Mutating a minibinder against a cofactor biosynthesis protein

The starting design is a helical minibinder of 68 residues, and the prediction cannot settle on where it sits against its target, a bacterial dinitrogenase iron-molybdenum cofactor biosynthesis domain-containing protein.

Starting design: SYLQEARYVMAYMEEQFMPAGIDIDKLTPEEGREKGLAIYKNMKSEKERAIFLPTLNRMVEIMREAAQ

Target: MRLAIARTGNEAAQHFGHCDNFVIFDIEDNKVINQSVLQNPGHAPGVLPPFLHQQGVHVVIAGGMGQRARDLFAENNIQTITGLTGTMDQIVSAYLSNTLQATNETCAHEGHEHEHDCQHDHN

Predicted structure:
């Protein structure tokens, strides 16, 4: 999956539209496997959600984002996360910690009651 | 469509002025026009400019009519 963090200076941008660039993290198996920088093509909340969708971005993180911008991201199938502050490393670590907890919750699969006694008929 | 273009204009307004603490939903039509023109002045894309300005003007007209 691909995560983008809006950055100003060395920290998350306070507001999405006022970022210098996006730091792109490719995440697989709850680990960062690649990191790159994507130049902001311009302060354009109407342009950025389709643009980031085209770049394969699934999640955008910024310190703050208005509801109208969040709606435009959602229409482009991009999850938005706000309220995270700090350096890129701190934010990625917080994101991965939350994702790891969710993964652990889904790892314990118990089968259905029994295939022979299952109330859900697969036929 | 006009509604989708109006949403884009409002999203630009929000991102430009939210850091300054301005509540764009409480602007008068004239304040909205002034701030929208400030955004337009700094737009570089001719395609975006050609959509933004007519949409802004139409939004201001609608706001003025609603304020009567």
């Amino acid at each position: 999956m691909r995560l983008a963090i809006a950055r100003t200076g060395n920290e998350a941008a306070q507001h999405f539209g006022h970022c210098d660039n996006f730091v792109i993290f490719d995440i697989e198996d709850n680990k960062v496997i690649n990191q790159s920088v994507l130049q902001n093509p311009g302060h354009a909340p109407g342009v950025l959600p389709p643009f980031l969708h085209q770049q394969g971005v699934h999640v955008v993180i910024a310190g703050g984002m208005g509801q109208r911008a969040r709606d435009l991201f959602a229409e482009n199938n991009i999850q938005t996360i706000t309220g995270l502050t700090g350096t890129m490393d701190q934010i990625v670590s917080a994101y991965l910690s939350n994702t790891l907890q969710a993964t652990n919750e889904t790892c314990a699969h118990e089968g259905h009651e029994h295939e022979h006694d299952c109330q859900h008929d697969h036929n | 469509s006009y509604l989708q273009e109006a949403r884009y204009v409002m999203a630009y307004m929000e991102e430009q002025f939210m850091p300054a603490g301005i509540d764009i939903d409480k602007l008068t039509p004239e304040e909205g026009r002034e701030k929208g023109l400030a955004i337009y002045k700094n737009m570089k894309s001719e395609k975006e400019r050609a959509i933004f300005l007519p949409t802004l003007n139409r939004m201001v007209e609608i706001m003025r009519e609603a304020a009567q």

Nothing here is measured in a lab: both the structures and the effect of each mutation are computed. Each variant is built on the best design so far, the incumbent, and compared with it.

1. Problem: Is the E48->K variant predicted to bind less well than the starting design? Solution: Yes, less well. The mutation reverses a charge on the binder's third helix, but neither design has a reliable placement, so contacts cannot explain the decline.

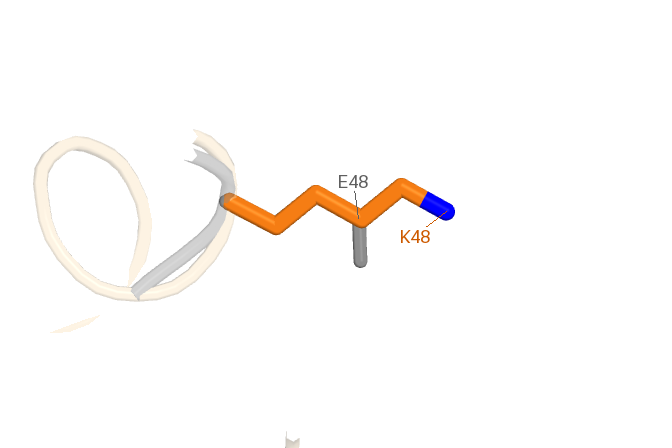
E48->K, with the old side chain gray and the new one orange; target residues, otherwise blue, are too distant to appear. Dashes in these pictures mark polar contacts in a single prediction; some don't hold up in repeat predictions, and the text doesn't count them.

2. Problem: If the binder carries Y12->F/E15->R/M18->N, does its predicted binding get stronger? Solution: No, it weakens. The first helix loses a hydroxyl, reverses a charge and trades a hydrophobic side chain for an amide. With the placement still uncertain, the cause stays open.

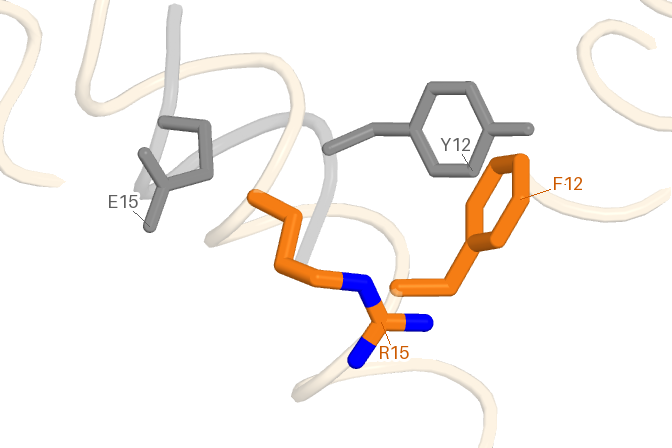
E15->R and Y12->F, with no target residue near enough to draw.

3. Problem: What is the expected outcome of E14->Q? Solution: Probably diminished binding. The binder's first helix gives up a negative charge while the side chain keeps its size. There is no dependable interface to show why that matters.

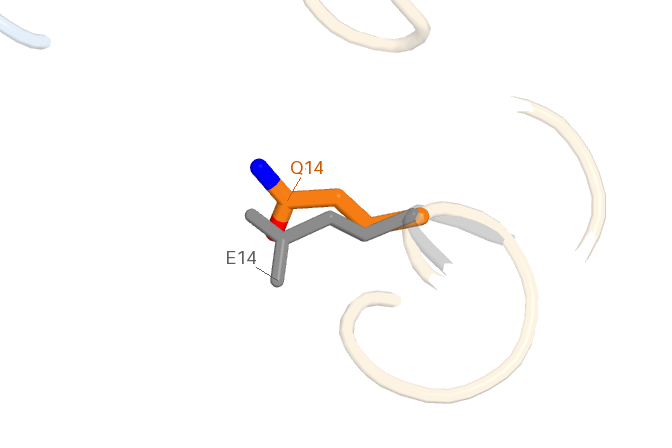
E14->Q, with no target residue within drawing range.

4. Problem: Does M18->T/I24->W/E48->Y hurt modelled binding? Solution: Yes, it suffers. A shorter side chain enters the binder's first helix, and aromatic rings enter a loop and the third helix. The binder remains unsettled, leaving no trustworthy contacts to interpret.

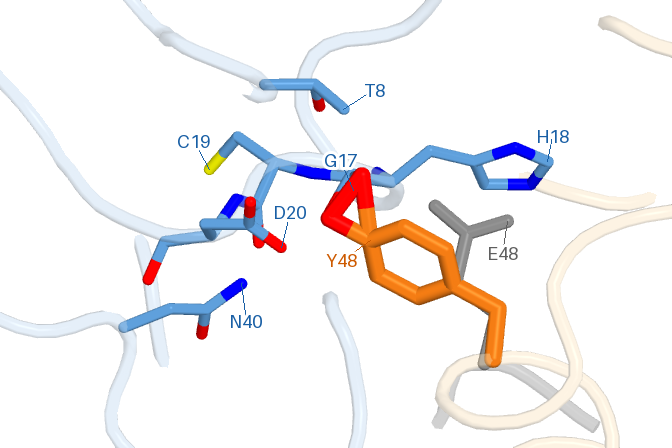
E48->Y, with target residues including G17, H18, C19 and D20.

5. Problem: Is Y8->P/E14->F/E15->M predicted to bind less well than the incumbent? Solution: Yes, and the starting design stays. Two acids on the first helix become hydrophobic, and proline may disturb the helix itself. That is only a chemical guess, since neither design docks convincingly.

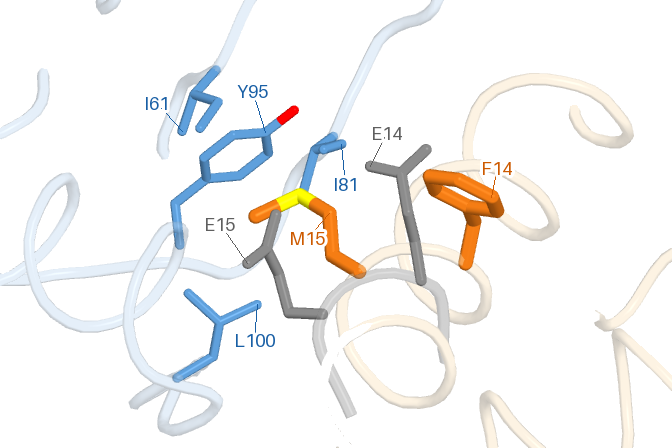
E15->M and E14->F, with target I61, I81, Y95 and L100.

6. Problem: If the binder carries T55->Y, does its computed binding get stronger? Solution: Yes, far stronger, and this variant becomes the incumbent. The binder now takes a definite position, with Y55 on its third helix resting against A44 in a target loop. Tyrosine reaches farther than threonine and offers a broad ring, which plausibly gives that small hydrophobic side chain a surface to lie on. Because the mutation comes alone, it earns the credit.

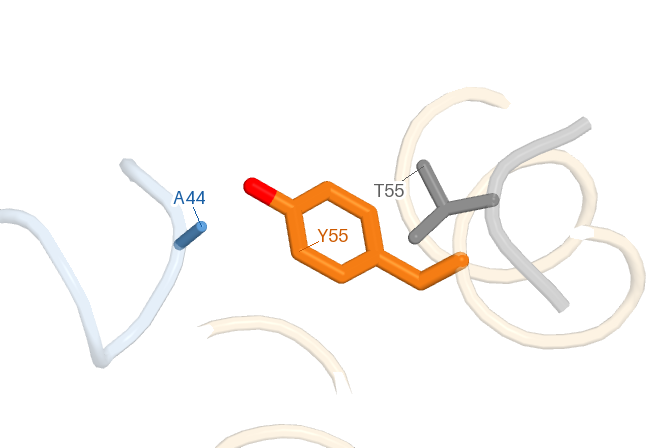
T55->Y, with target A44.

7. Problem: What should we expect from Y8->D/A11->K/M18->V? Solution: Probably much weaker binding. In the incumbent's first helix, Y8 lies against target G46 and L72, A11 against target R68, and M18 against target M65 and G66. The variant loses its defined placement altogether. Removing a ring, putting lysine beside an arginine and shortening the methionine could each contribute, but we cannot separate them.

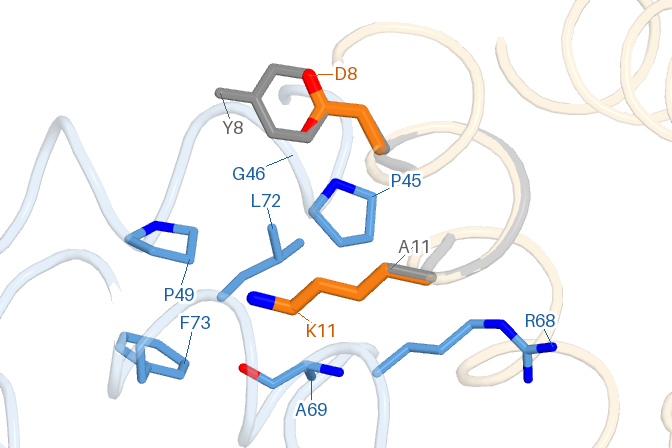
Y8->D and A11->K, with target residues including P45, G46, R68 and L72.

8. Problem: Does P19->A cost the binder any predicted affinity? Solution: No, it is essentially neutral, and the incumbent stays. Binder P19, in the first helix, touches target H15 and H18, whereas alanine keeps only H15. Binder M10 also loses its contact with target R68. Either these contacts matter little, or alanine's ease in a helix offsets their loss.

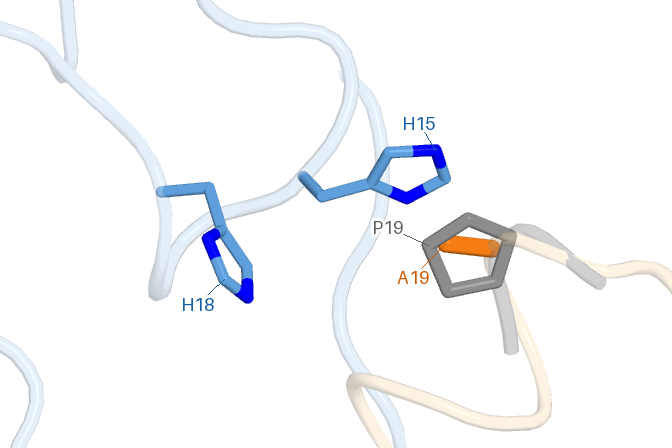
P19->A, with target H15 and H18.

9. Problem: Does Y8->F/Y12->F/E14->D bind less well than the incumbent in the prediction? Solution: Yes, far less well. Binder F8 keeps target G46 and L72 and adds P45, but F12 leaves target A44 and P45 and only grazes G17. Binder E14 has a salt bridge to target R68 and a hydrogen bond to its backbone, and the shorter D14 makes neither. Binder M18 and P19 lose contacts too, although Y55 gains target H43. The first helix seems to loosen, with no single mutation identifiable as the cause.

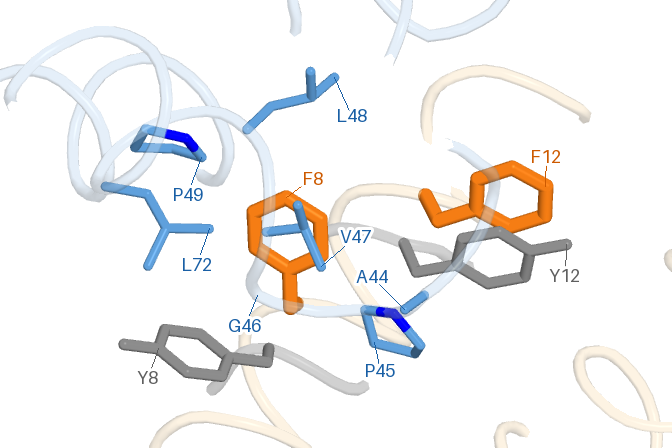
Y8->F and Y12->F, with target residues including A44, P45, G46 and L72.

10. Problem: With Q16->E/P19->A/D25->T, does modelled binding get stronger? Solution: Yes, and all three mutations pass into the new incumbent. Binder Q16, in the first helix, hydrogen-bonds to target H18, while E16 bonds to both H18 and H43 and also lies against H18. A carboxylate is a good acceptor for histidine, which may explain the gain. Binder A19 keeps only target H15, and T25, in a loop, gives up the salt bridge to target R68. Elsewhere, binder V9, Y12 and E15 gain target P45, H43 and F16 respectively, while Y55 leaves target A44. A net gain does not show that every mutation helps.

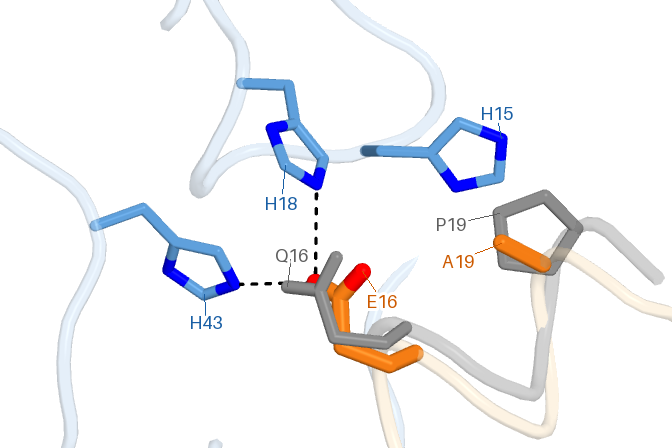
Q16->E and P19->A, with target H15, H18 and H43.

11. Problem: What is the expected effect of A11->E/Y12->F/M18->F? Solution: Probably a large loss of binding. Binder A11 touches only target R68, while E11 also presses on A69 and L72, perhaps burying a charge against nonpolar side chains. Binder F12 retains the tyrosine's partners, and F18 keeps target M65 but exchanges G66 for H15 and G64. On the binder's third helix, E48 loses its hydrogen bond to target H18 and I51 leaves target A44, suggesting that the added bulk shifts the whole binder.

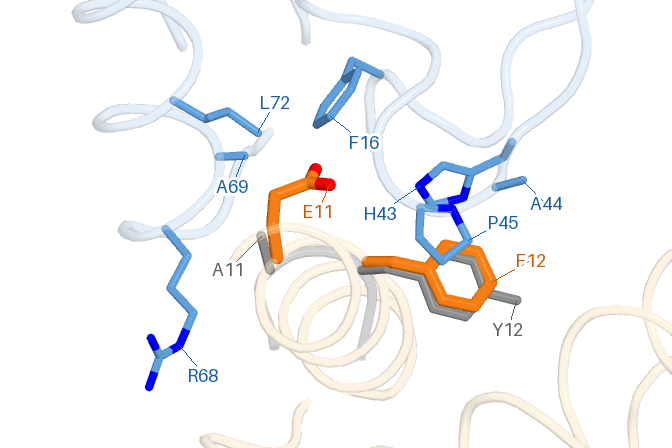
A11->E and Y12->F, with target residues including H43, P45, R68 and L72.

12. Problem: Would Y55->R harm predicted binding? Solution: Yes, severely. In the incumbent, Y55 rests on target P45, whereas arginine merely brushes target H43. Binder Y8 and V9 also lose target P45, and Y12 loses target A44, although A19 gains target H18. Aromatic rings pair well with proline, and a flexible, charged side chain is apparently a poor support for this target loop.

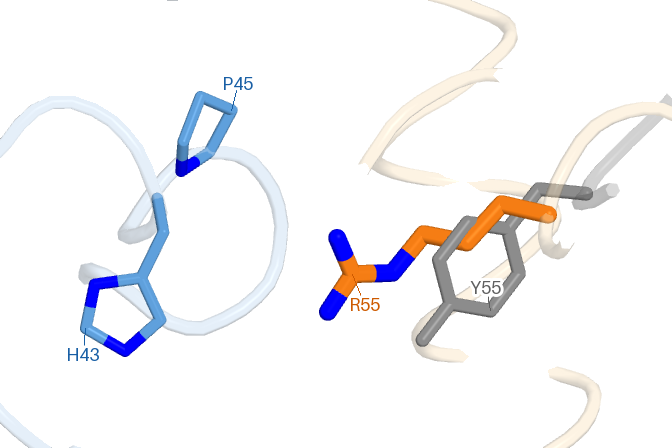
Y55->R, with target H43 and P45.

13. Problem: Is the T25->D variant computed to bind less well than the incumbent? Solution: No, it is predicted to bind better, and it takes over. Binder T25 has no lasting target contact, while the restored aspartate recovers the salt bridge to target R68. That charge pair seems to outweigh the contacts lost by binder V9, M10 and E14 with target P45, R68 and the Q67 backbone, respectively. The threonine was probably a liability carried along in variant 10.

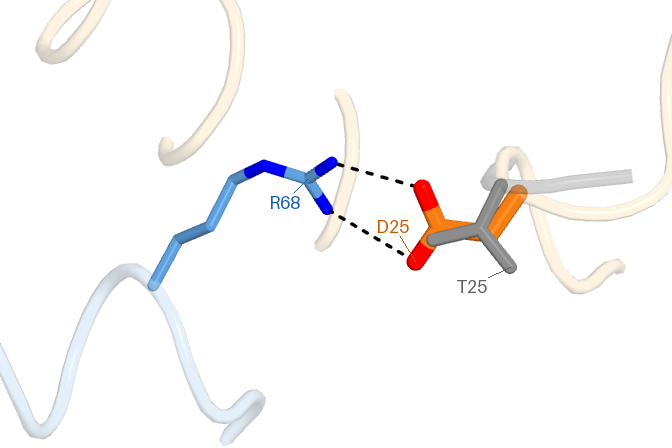
T25->D, with target R68.

14. Problem: If the binder carries M10->A/A11->I/D25->E, does predicted binding strengthen? Solution: No, it weakens sharply. Binder position 10 only skims target R68 before and after, and E25 preserves the salt bridge. The conspicuous change is binder I11, which spreads beyond target R68 to P45, G46, A69 and L72. Despite some gains elsewhere, binder Y8, Y12 and E15 lose target P45, H43 and A69 respectively. Isoleucine may be acting as a wedge, though it is not tested alone.

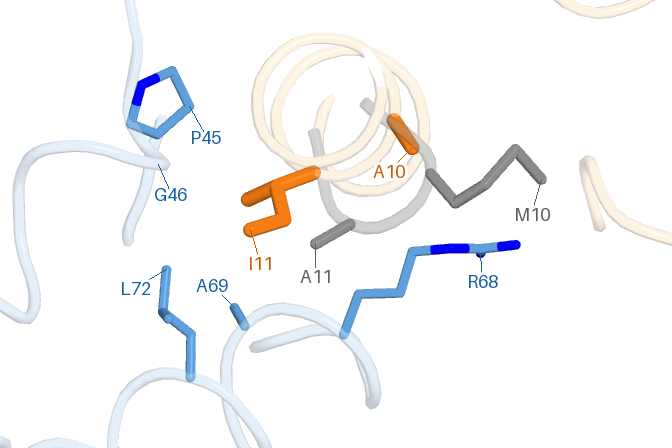
A11->I and M10->A, with target P45, G46, R68, A69 and L72.

15. Problem: What outcome is expected for V9->I/A11->V/E48->D? Solution: Probably greatly diminished binding. Binder I9 turns a glancing contact with target P45 into a firm one, and V11 adds target A69 and L72 to R68. The shorter binder D48, however, loses the hydrogen bond to target H18. Crowding at position 11 or that missing bond could be responsible. Either way, extra packing does not guarantee a better design.

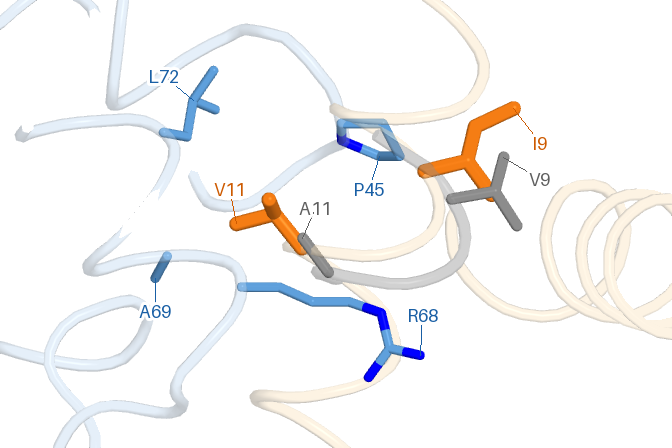
A11->V and V9->I, with target P45, R68, A69 and L72.

16. Problem: Does I51->Q hurt binding in the model? Solution: No, it makes essentially no difference, and the incumbent stays. On the binder's third helix, glutamine keeps isoleucine's contact with target A44 and adds a hydrogen bond to the backbone of target H43. The bond may only repay the cost of taking an amide out of water.

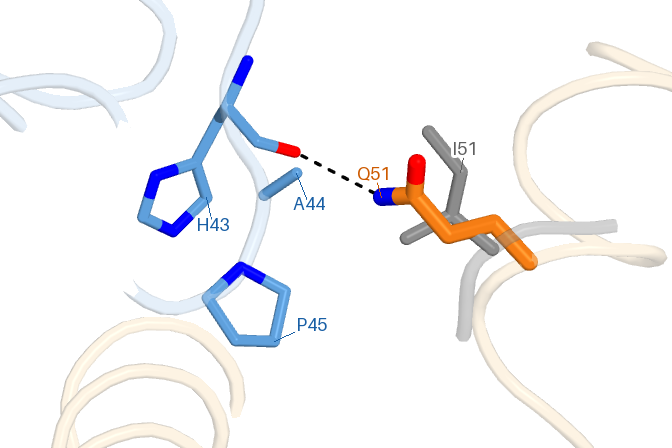
I51->Q, with target H43, A44 and P45.

17. Problem: Is E14->D predicted to bind less well than the incumbent? Solution: No, about as well, so E14 is retained. Binder D14 loses target G66 and the hydrogen bond to the R68 backbone, but still lies against R68 and forms the salt bridge, while binder V9 gains target P45. The charge pair appears to be the important part. In variant 9, with other mutations and an earlier incumbent, the same aspartate fails to keep it.

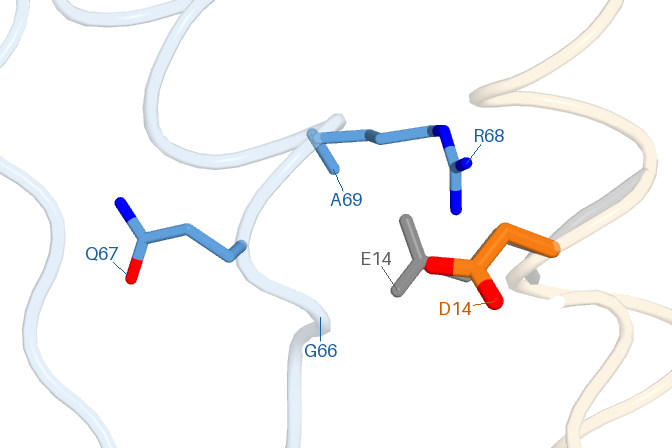
E14->D, with target G66, Q67, R68 and A69.

18. Problem: With R7->G/E14->D/I24->V, does computed binding get stronger? Solution: No, it falls steeply. Binder R7 forms a salt bridge with target E75, whereas G7 scarcely reaches target L72. Binder D14 keeps only its salt bridge to target R68, and loop position 24 remains marginal. Binder E16 also loses its bond to target H43, and M18 leaves target G66. Since E14->D alone is neutral, suspicion falls on the glycine, which removes a charge pair and may loosen the first helix, although the valine or the combination could contribute.

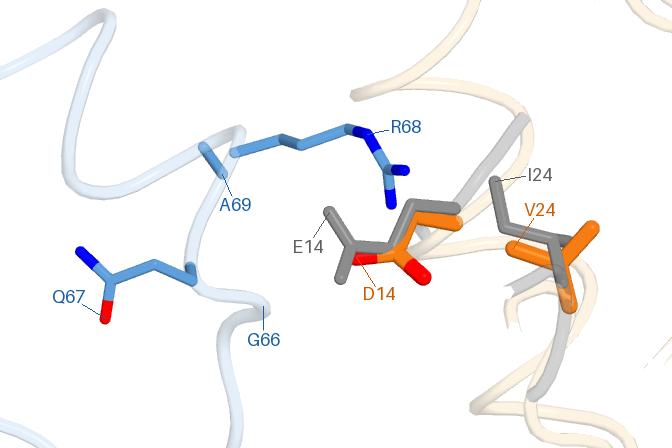
E14->D and I24->V, with target G66, Q67, R68 and A69.

The best design overall is variant 13, which carries Q16->E/P19->A/T55->Y and is predicted to bind far better than the start, with a confidently modelled interface.

Final design: SYLQEARYVMAYMEEEFMAAGIDIDKLTPEEGREKGLAIYKNMKSEKERAIFLPYLNRMVEIMREAAQ

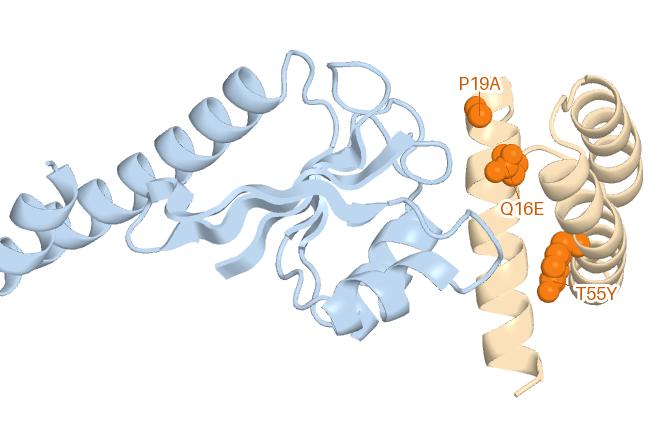
The final complex, with the target pale blue, the binder pale orange and the side chains of Q16->E/P19->A/T55->Y as orange spheres.

What, then, does this target want? The predictions favor aromatic rings against its loop from H43 to G46. Binder Y55 has the clearest support, far outperforming both threonine and arginine. Binder Y8 and Y12 cover the same loop, along with position 51, where isoleucine and glutamine both serve.

They also favor complementary charges along the target's helix: acids at binder positions 14 and 25 for target R68, and arginine at 7 for target E75. Glutamates at binder positions 16 and 48 supply hydrogen bonds to target H18, with E16 also reaching target H43. Binder E15 and M18 cover target M65 and G66, and either alanine or proline suits position 19 beside target H15.

The changes to avoid are less certain, because most come in combinations. Every variant that enlarges binder A11 fares far worse in the predictions, and those that replace R7, Y8, Y12, E15, M18 or E48 also lose ground. The favored binder keeps those side chains and stays small at position 11, which appears to let its first helix sit close to the target.